The starting design is a 94-residue helical minibinder that lays its first two helices against thermostable hemolysin from Pseudidiomarina. Every structure and outcome described here is computed, and none is measured.

Target sequence: MLYQLVTKQHQQRQTVEKFICDRYWTSFHACLLTLPEHLLAVYQDDELIAACGLQFADERQLFSEYYLSRPLEQHHLNGMRFPERRNVVEIGSMAARNGDDLHPLFAAVVEIASQLNKTLVVFTATRYLQRTLARSGVTLMPLADAQESALPLDLQGIWGDYYRHHPKVVCGWLAQGFGRFTATTEAVAC

Starting design: MRELTDEQIKKIDEMIEIVTKNMKRLRKKNNDSDDDDALSVAEIYARMTLMLSAQLKYWFQDDDDEKDYAYAVRYVEEKLEKIIKDDFGDFDDD

Predicted structure:
Amino acid sequence: MLYQLVTKQHQQRQTVEKFICDRYWTSFHACLLTLPEHLLAVYQDDELIAACGLQFADERQLFSEYYLSRPLEQHHLNGMRFPERRNVVEIGSMAARNGDDLHPLFAAVVEIASQLNKTLVVFTATRYLQRTLARSGVTLMPLADAQESALPLDLQGIWGDYYRHHPKVVCGWLAQGFGRFTATTEAVAC
Amino acid sequence: MRELTDEQIKKIDEMIEIVTKNMKRLRKKNNDSDDDDALSVAEIYARMTLMLSAQLKYWFQDDDDEKDYAYAVRYVEEKLEKIIKDDFGDFDDD
């Protein structure tokens, strides 16, 4: 299992963009017009099996924040303070070959986010993704329903059937919520 | 001049139909709103062009023949011009 950060200058960039865009068209008839600078690509036996975008909250407003009534950091999480924006990463445009490949995708996200000193991940998740992560033991904290009407008008109409899948803005603590993905990195006897 | 295959035309026609349906739904939602931001025919045309161009680019990304992409773009442009006029109206302020 191998993963790679793919910037806009990377020779694999167009291949990874096609992988994501094809799955969004197939699944939702959504036409993604832009993708973030940082893509995370996951490979198995030289095959691209999953990918997503990464956006750091201290660099710009997150896409998920369009759905929120207040800035992300002004929310409270089960009575706890929201972390500083520099400790938050958004996952976007998630695509996988099939549902089984979401696990290695999130394992790669946890690894990269940990290396970058992030403590919280934020993303917009369809009901399917919410249920899949719950079955995998991931703890997610919902922040809002994601409605297309919350987007600027120039970003509406490109998502096809996406919002029929009942997406929500969710977040999770890297250590407490996604801990099952990090447990395997400590058994390094090799 | 290279021609598009029947399979390519079918795929492109299905995409145009879906994108057109999505734009009609957006326009209806916008017109039923008390929102002052009316969606112009020019804005609809521009967005449909961006959506269709993005899909064509990835569909022909693995094709070494740039002429197939150029034919696809021309085919879409001709279809889109007619759809805009027939289903959305003229570009001028009506």

The binder's first helix covers target Trp25 and His29 and reaches the loop around target Gly157. Its second helix runs from the target's Leu153–Ile158 stretch, past Cys31 and Leu33, to the helix bearing Lys18. All mutations are in the binder, and each candidate is built from, and compared with, the running best.

The first candidate changes methionine 15 to glycine and arginine 47 to alanine. Met15 rests on target Trp25, while Arg47, in the second helix, hydrogen-bonds to the backbone of target Leu153 and Gln156. The pair is strongly disfavored by the calculation. Gly15 only grazes Trp25 and Ala47 holds no lasting contact, so either truncation could be responsible.

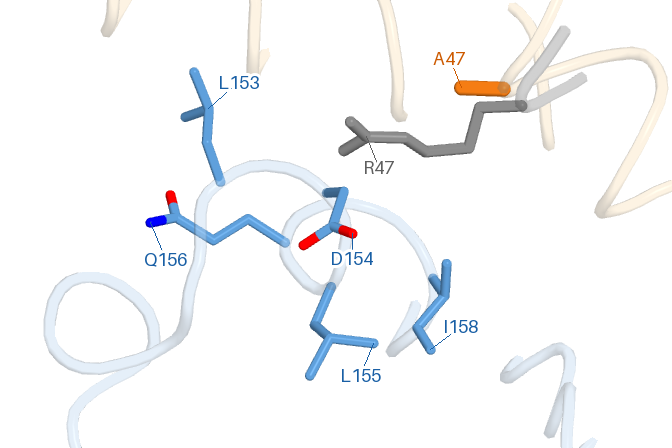
Arginine 47 to alanine beside target Leu153 to Gln156 and Ile158, with the old side chain gray, the new one orange and target residues blue. These views use one predicted model apiece and draw its polar contacts as dashes; the description keeps to bonds found in a majority of the models.

Next come asparagine 22 to leucine and tyrosine 58 to leucine. Asn22 skims target His29, Gly157 and Gly160, and Tyr58 lies against target Lys18 and Cys21. Predicted binding is essentially unchanged, and the starting design stays. Leu22 meets Gly160, while Leu58 keeps the tyrosine's packing and backbone hydrogen bond, suggesting that the ring is dispensable.

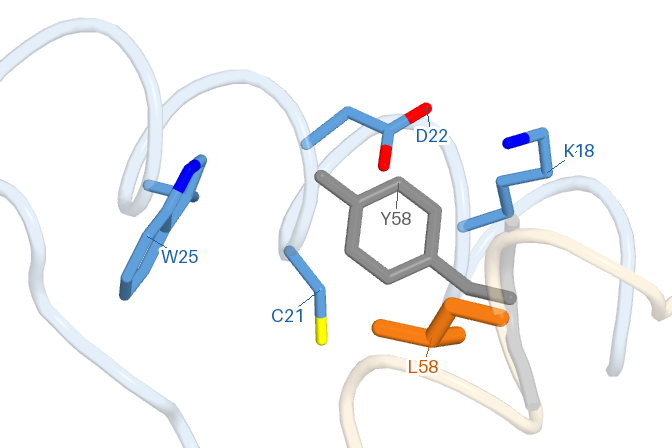
Tyrosine 58 to leucine near target Lys18, Cys21, Asp22 and Trp25.

Methionine 15 to tryptophan and arginine 47 to asparagine revisit the contacts with target Trp25 and the backbone around Gln156. This candidate is far less likely to bind, by the model. It cannot be placed reliably, so no contacts are available to explain the result.

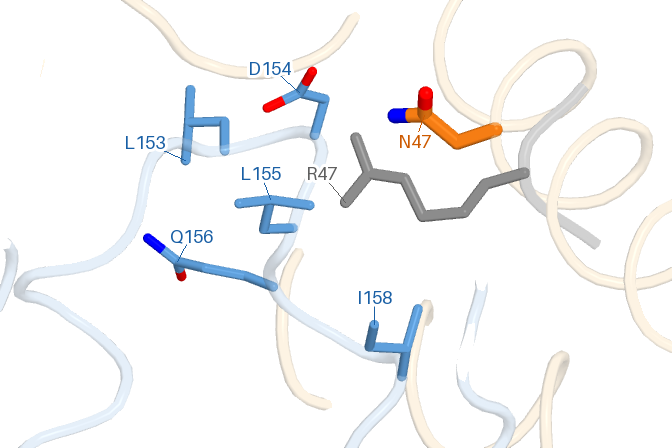
Arginine 47 to asparagine, with target Leu153 to Gln156 and Ile158.

The fourth candidate combines asparagine 30 to valine, at the fringe of target Leu153, with arginine 47 to lysine, at the backbone-binding position. It is superior by the score and becomes the running best. Val30 remains marginal, and Lys47 hydrogen-bonds to the backbone of target Asp154 and Gln156. A long, positive donor plausibly suits these carbonyls, although neither mutation is tested alone.

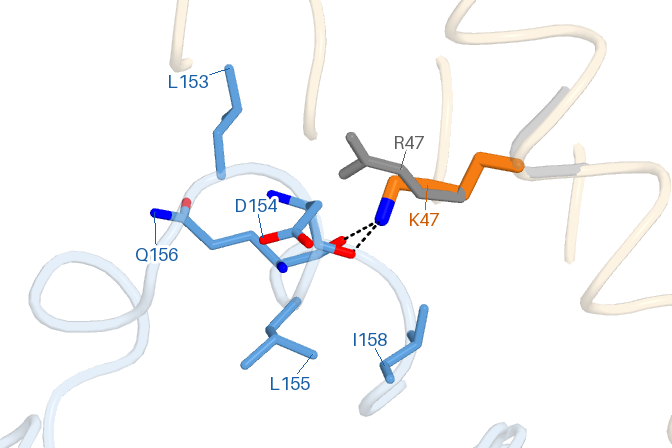
Arginine 47 to lysine alongside target Leu153, Asp154 and Gln156.

On this background come isoleucine 18 to proline, arginine 25 to glutamate, lysine 47 to aspartate and leucine 50 to aspartate. Besides the backbone bonds of Lys47, these involve Ile18 on target Trp25 and His29, Arg25 near target Arg164, and Leu50 brushing target Leu33. The set is predicted to impair binding severely. Glu25 gains a salt bridge to Arg164, but Asp47 loses hold of the target. That loss, and perhaps helix strain from proline, may outweigh the new charge pair.

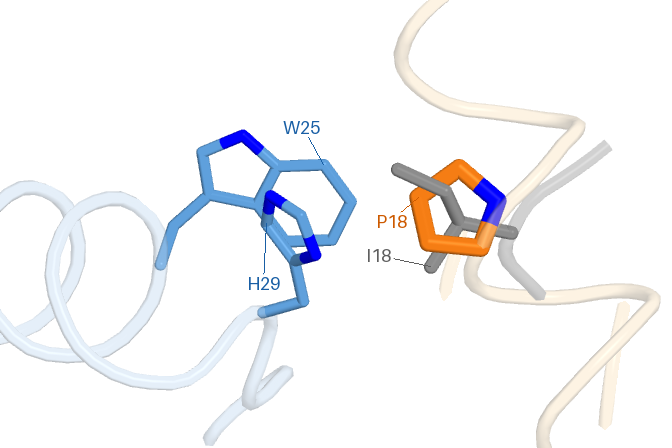
Isoleucine 18 to proline beside target Trp25 and His29.

Another candidate takes leucine 39 to valine, lysine 47 to histidine, glutamine 55 to methionine and glutamine 61 to alanine. On the target, Leu39 contacts Leu153, Lys47 bonds to Asp154 and Gln156, Gln55 covers Trp25 and Cys31, and Gln61 meets Gln14 and Lys18. The combination is computed to be highly unfavorable. Met55 preserves its packing, but His47 bonds only to Gln156, and Val39 and Ala61 hardly reach their partners. Shortening several side chains probably loosens the interface.

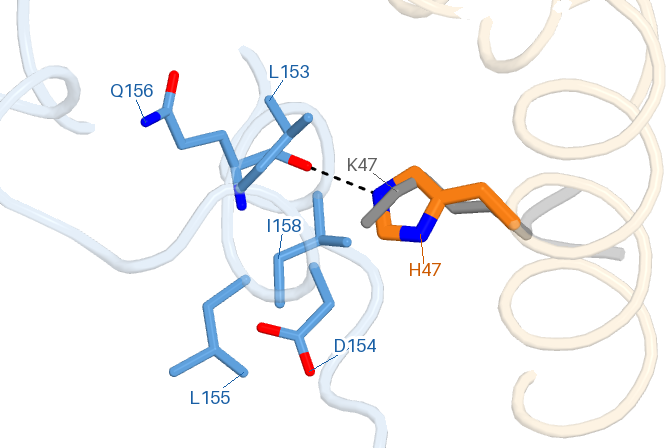
Lysine 47 to histidine near target Asp154 and Gln156.

The seventh candidate changes glutamate 7 to aspartate, methionine 15 to tyrosine, isoleucine 18 to alanine and methionine 51 to glutamine. Glu7 has no stable partner, Met15 and Ile18 share target Trp25, and Met51 lies against target Cys31 and Ile158. The result is markedly inferior by the score. Gln51 adds a hydrogen bond to the backbone of target Gly157, but binder Gln55 loses its packing. Crowding by Tyr15 around Trp25 is one possible cause.

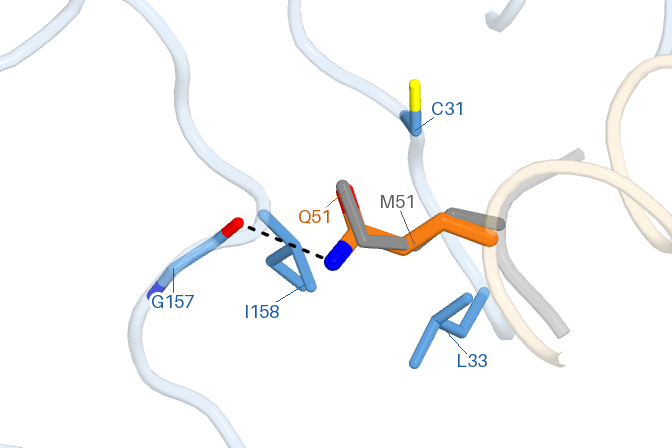
Methionine 51 to glutamine among target Cys31, Leu33, Gly157 and Ile158.

Aspartate 37 to glutamate, leucine 50 to lysine, tryptophan 59 to phenylalanine and glutamine 61 to leucine follow. Asp37 lacks a steady contact, Leu50 brushes target Leu33, Trp59 leans on target Trp25, and Gln61 on target Gln14 and Lys18. The calculation favors this candidate, and all four mutations enter the running best. Lys50 settles against Leu33 and Leu61 keeps the glutamine's partners, while Glu37 and Phe59 make only glancing contact. Binder Lys29 also gains a hydrogen bond to target Gln156. Aliphatic packing at positions 50 and 61 may help, but the credit cannot be divided.

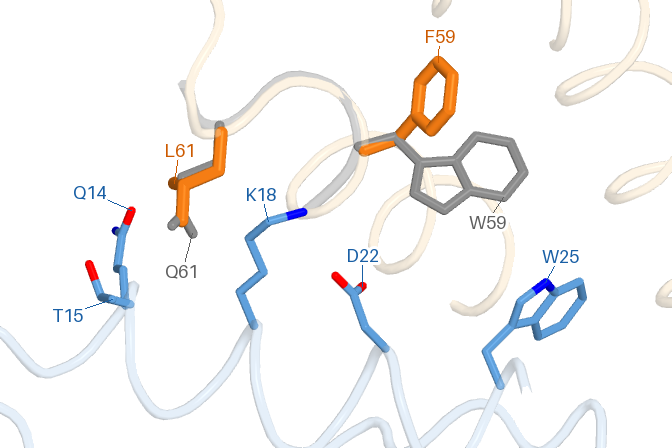
Glutamine 61 to leucine and tryptophan 59 to phenylalanine near target Gln14, Lys18 and Trp25.

The ninth candidate carries glutamate 37 to aspartate, leucine 39 to isoleucine, lysine 57 to glycine and phenylalanine 59 to tyrosine. The first two sit in a loop by target Leu153, and the others skim target Glu17 and Lys18, respectively. By the model, it is about as likely to bind, and it is not retained. Contact with Leu153 thins and Gly57 has no steady partner, suggesting that these peripheral contacts matter little.

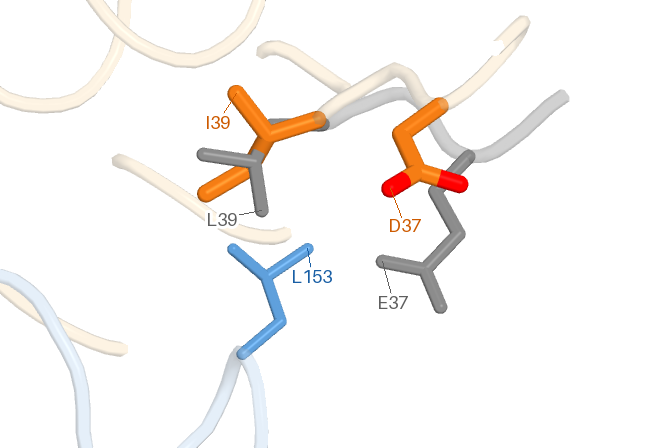
Leucine 39 to isoleucine and glutamate 37 to aspartate beside target Leu153.

Lysine 29 to arginine is then paired with methionine 51 to glutamine. Lys29 forms a salt bridge with target Glu148 and bonds to target Gln156, while Met51 touches target Cys31 and Ile158. The pair is computed to be neutral, leaving the running best in place. Both replacements keep those contacts, which probably explains the tolerance. Gln51 again bonds to target Gly157, without evident benefit.

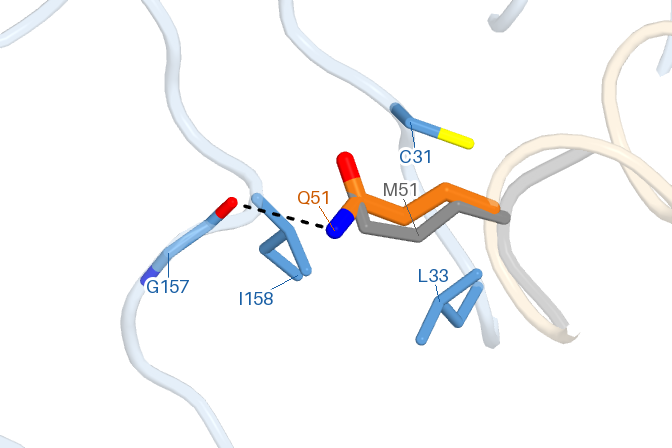
Methionine 51 to glutamine with target Cys31, Gly157 and Ile158.

The next candidate joins methionine 51 to glutamine, at that same patch, with lysine 47 to arginine, at the backbone of target Asp154 and Gln156. It is level by the score and is not adopted. Gln51 keeps its packing, and Arg47 bonds to the backbone of target Leu153 and Gln156. Either long, basic residue appears able to serve here.

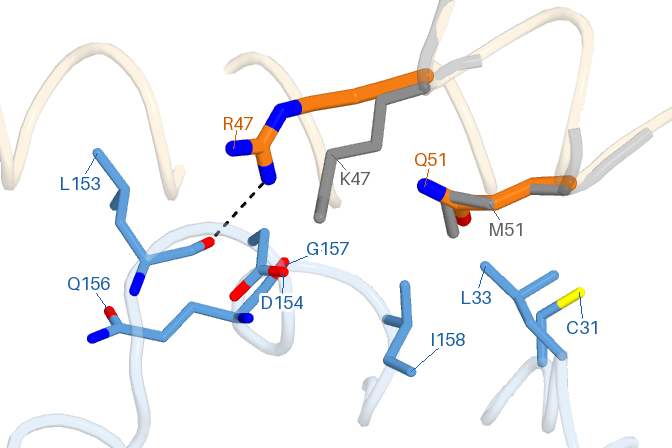
Lysine 47 to arginine and methionine 51 to glutamine near target Cys31, Leu153, Gln156 and Ile158.

The twelfth candidate changes lysine 50 to glutamate and tyrosine 58 to glutamate. Lys50 lies on target Leu33, and Tyr58 hydrogen-bonds to target Glu17 while covering Lys18 and Cys21. The calculation heavily disfavors the pair. Much of the packing survives, but Glu58 now puts a negative charge beside Glu17. Repulsion is a likely cause, though Glu50 may contribute.

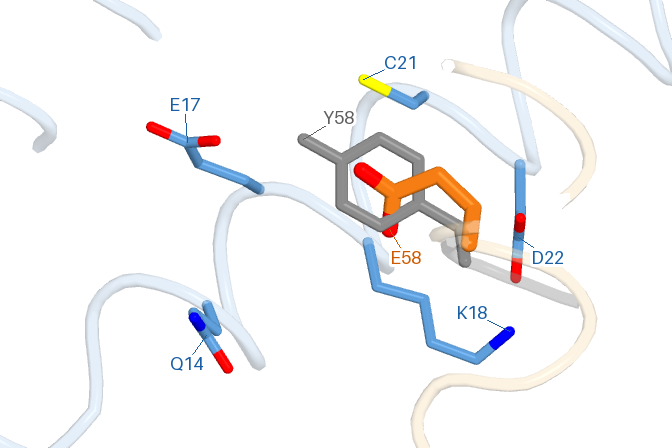
Tyrosine 58 to glutamate beside target Glu17, Lys18 and Cys21.

Leucine 39 to glutamine, methionine 51 to arginine, tyrosine 58 to phenylalanine and aspartate 62 to asparagine come together next. On the target, Leu39 meets Leu153, Met51 meets Cys31 and Ile158, Tyr58 bonds to Glu17, and Asp62 grazes Lys18. Binding is predicted to be greatly impaired. No trustworthy arrangement of the complex emerges, so a poor fit of arginine in the nonpolar site at position 51 remains conjecture.

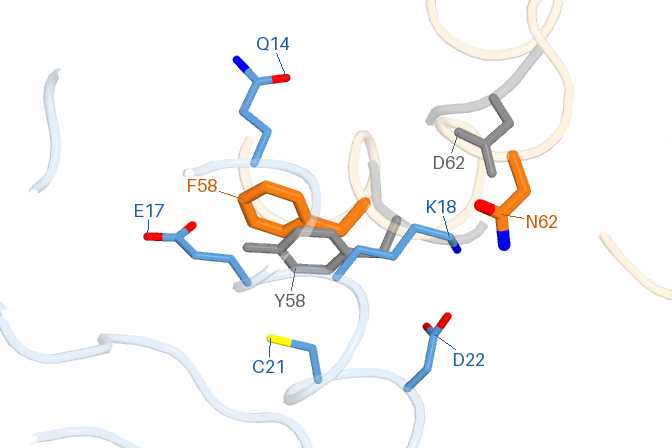
Tyrosine 58 to phenylalanine and aspartate 62 to asparagine, with target Glu17, Lys18 and Cys21.

The fourteenth candidate introduces methionine 15 to phenylalanine, asparagine 22 to serine, lysine 28 to leucine and lysine 47 to arginine. Met15 rests on target Trp25 and Lys47 bonds to target Asp154 and Gln156, whereas Asn22 touches lightly and Lys28 has no steady partner. This candidate is less likely to bind, by the model. Phe15 extends to target Cys31, Arg47 bonds only to target Leu153, and binder Lys29 loses its salt bridge. The bulkier ring may shift the first helix, consistent with the other aromatic replacements at position 15.

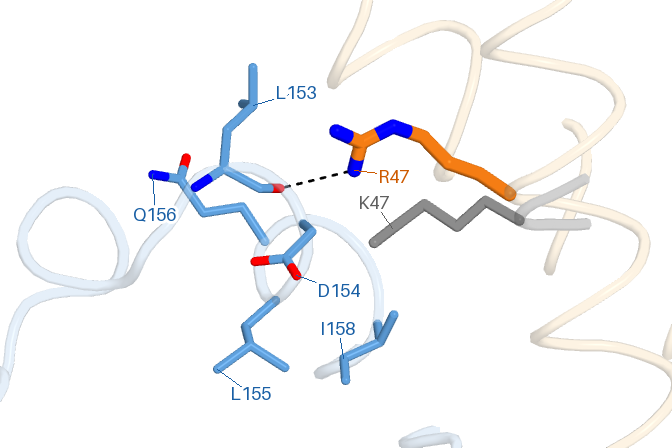
Lysine 47 to arginine near target Leu153, Asp154 and Gln156.

Isoleucine 18 to alanine, lysine 47 to arginine, methionine 51 to glutamine and glutamate 77 to aspartate make up the fifteenth candidate. Ile18 covers target Trp25 and His29, Lys47 and Met51 engage the target's Asp154–Ile158 stretch, and Glu77, in the third helix, has no stable contact. The calculation shows no preference, and the running best stands. Ala18 keeps both partners, while Arg47 and Gln51 bond to target backbone. Tolerance of Ala18 and Gln51 here points toward Tyr15 as the liability in the seventh candidate.

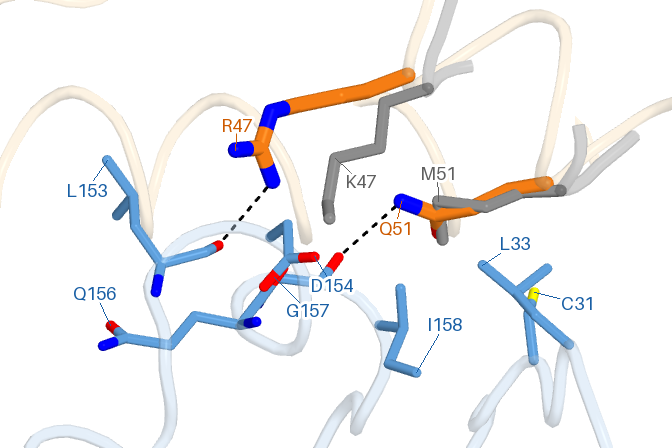
Methionine 51 to glutamine and lysine 47 to arginine among target Cys31, Leu153, Gly157 and Ile158.

The best design overall is the eighth candidate, which differs from the start by Val30, Glu37, Lys47, Lys50, Phe59 and Leu61. It is predicted to bind better than the starting design, with a confidently modelled interface.

Final design: MRELTDEQIKKIDEMIEIVTKNMKRLRKKVNDSDDDEALSVAEIYAKMTKMLSAQLKYFFLDDDDEKDYAYAVRYVEEKLEKIIKDDFGDFDDD

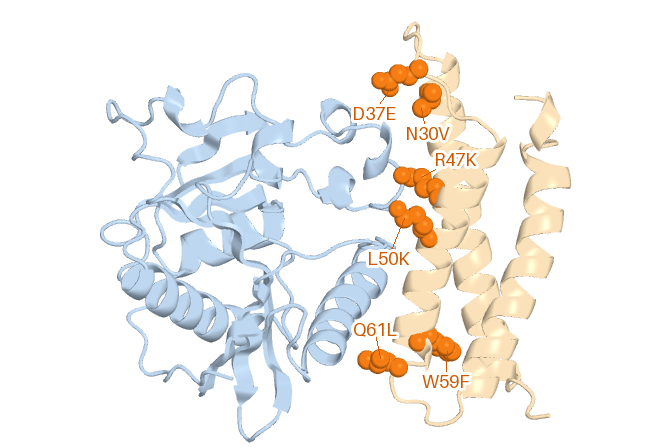
The whole final complex, with the target pale blue, the binder pale orange and side chains that differ from the start as orange spheres.

The predictions favor a binder with lysine or arginine at position 47, donating hydrogen bonds to the target backbone between Leu153 and Gln156. They also favor methionine at 15 on target Trp25, supported by binder Ile18, Val19 and Gln55, and methionine or glutamine at 51 against target Cys31 and Ile158. Tyrosine or leucine suits position 58, over target Lys18 and Cys21. In the best design, binder Lys29 pairs with target Glu148, Lys50 lies on target Leu33, and Leu61 covers target Gln14 and Lys18. Because mutations are always combined, the features to avoid are inferred: shorter or acidic residues at 47, glycine or aromatic rings at 15, arginine at 51, and acids at 50 or 58, particularly beside target Glu17.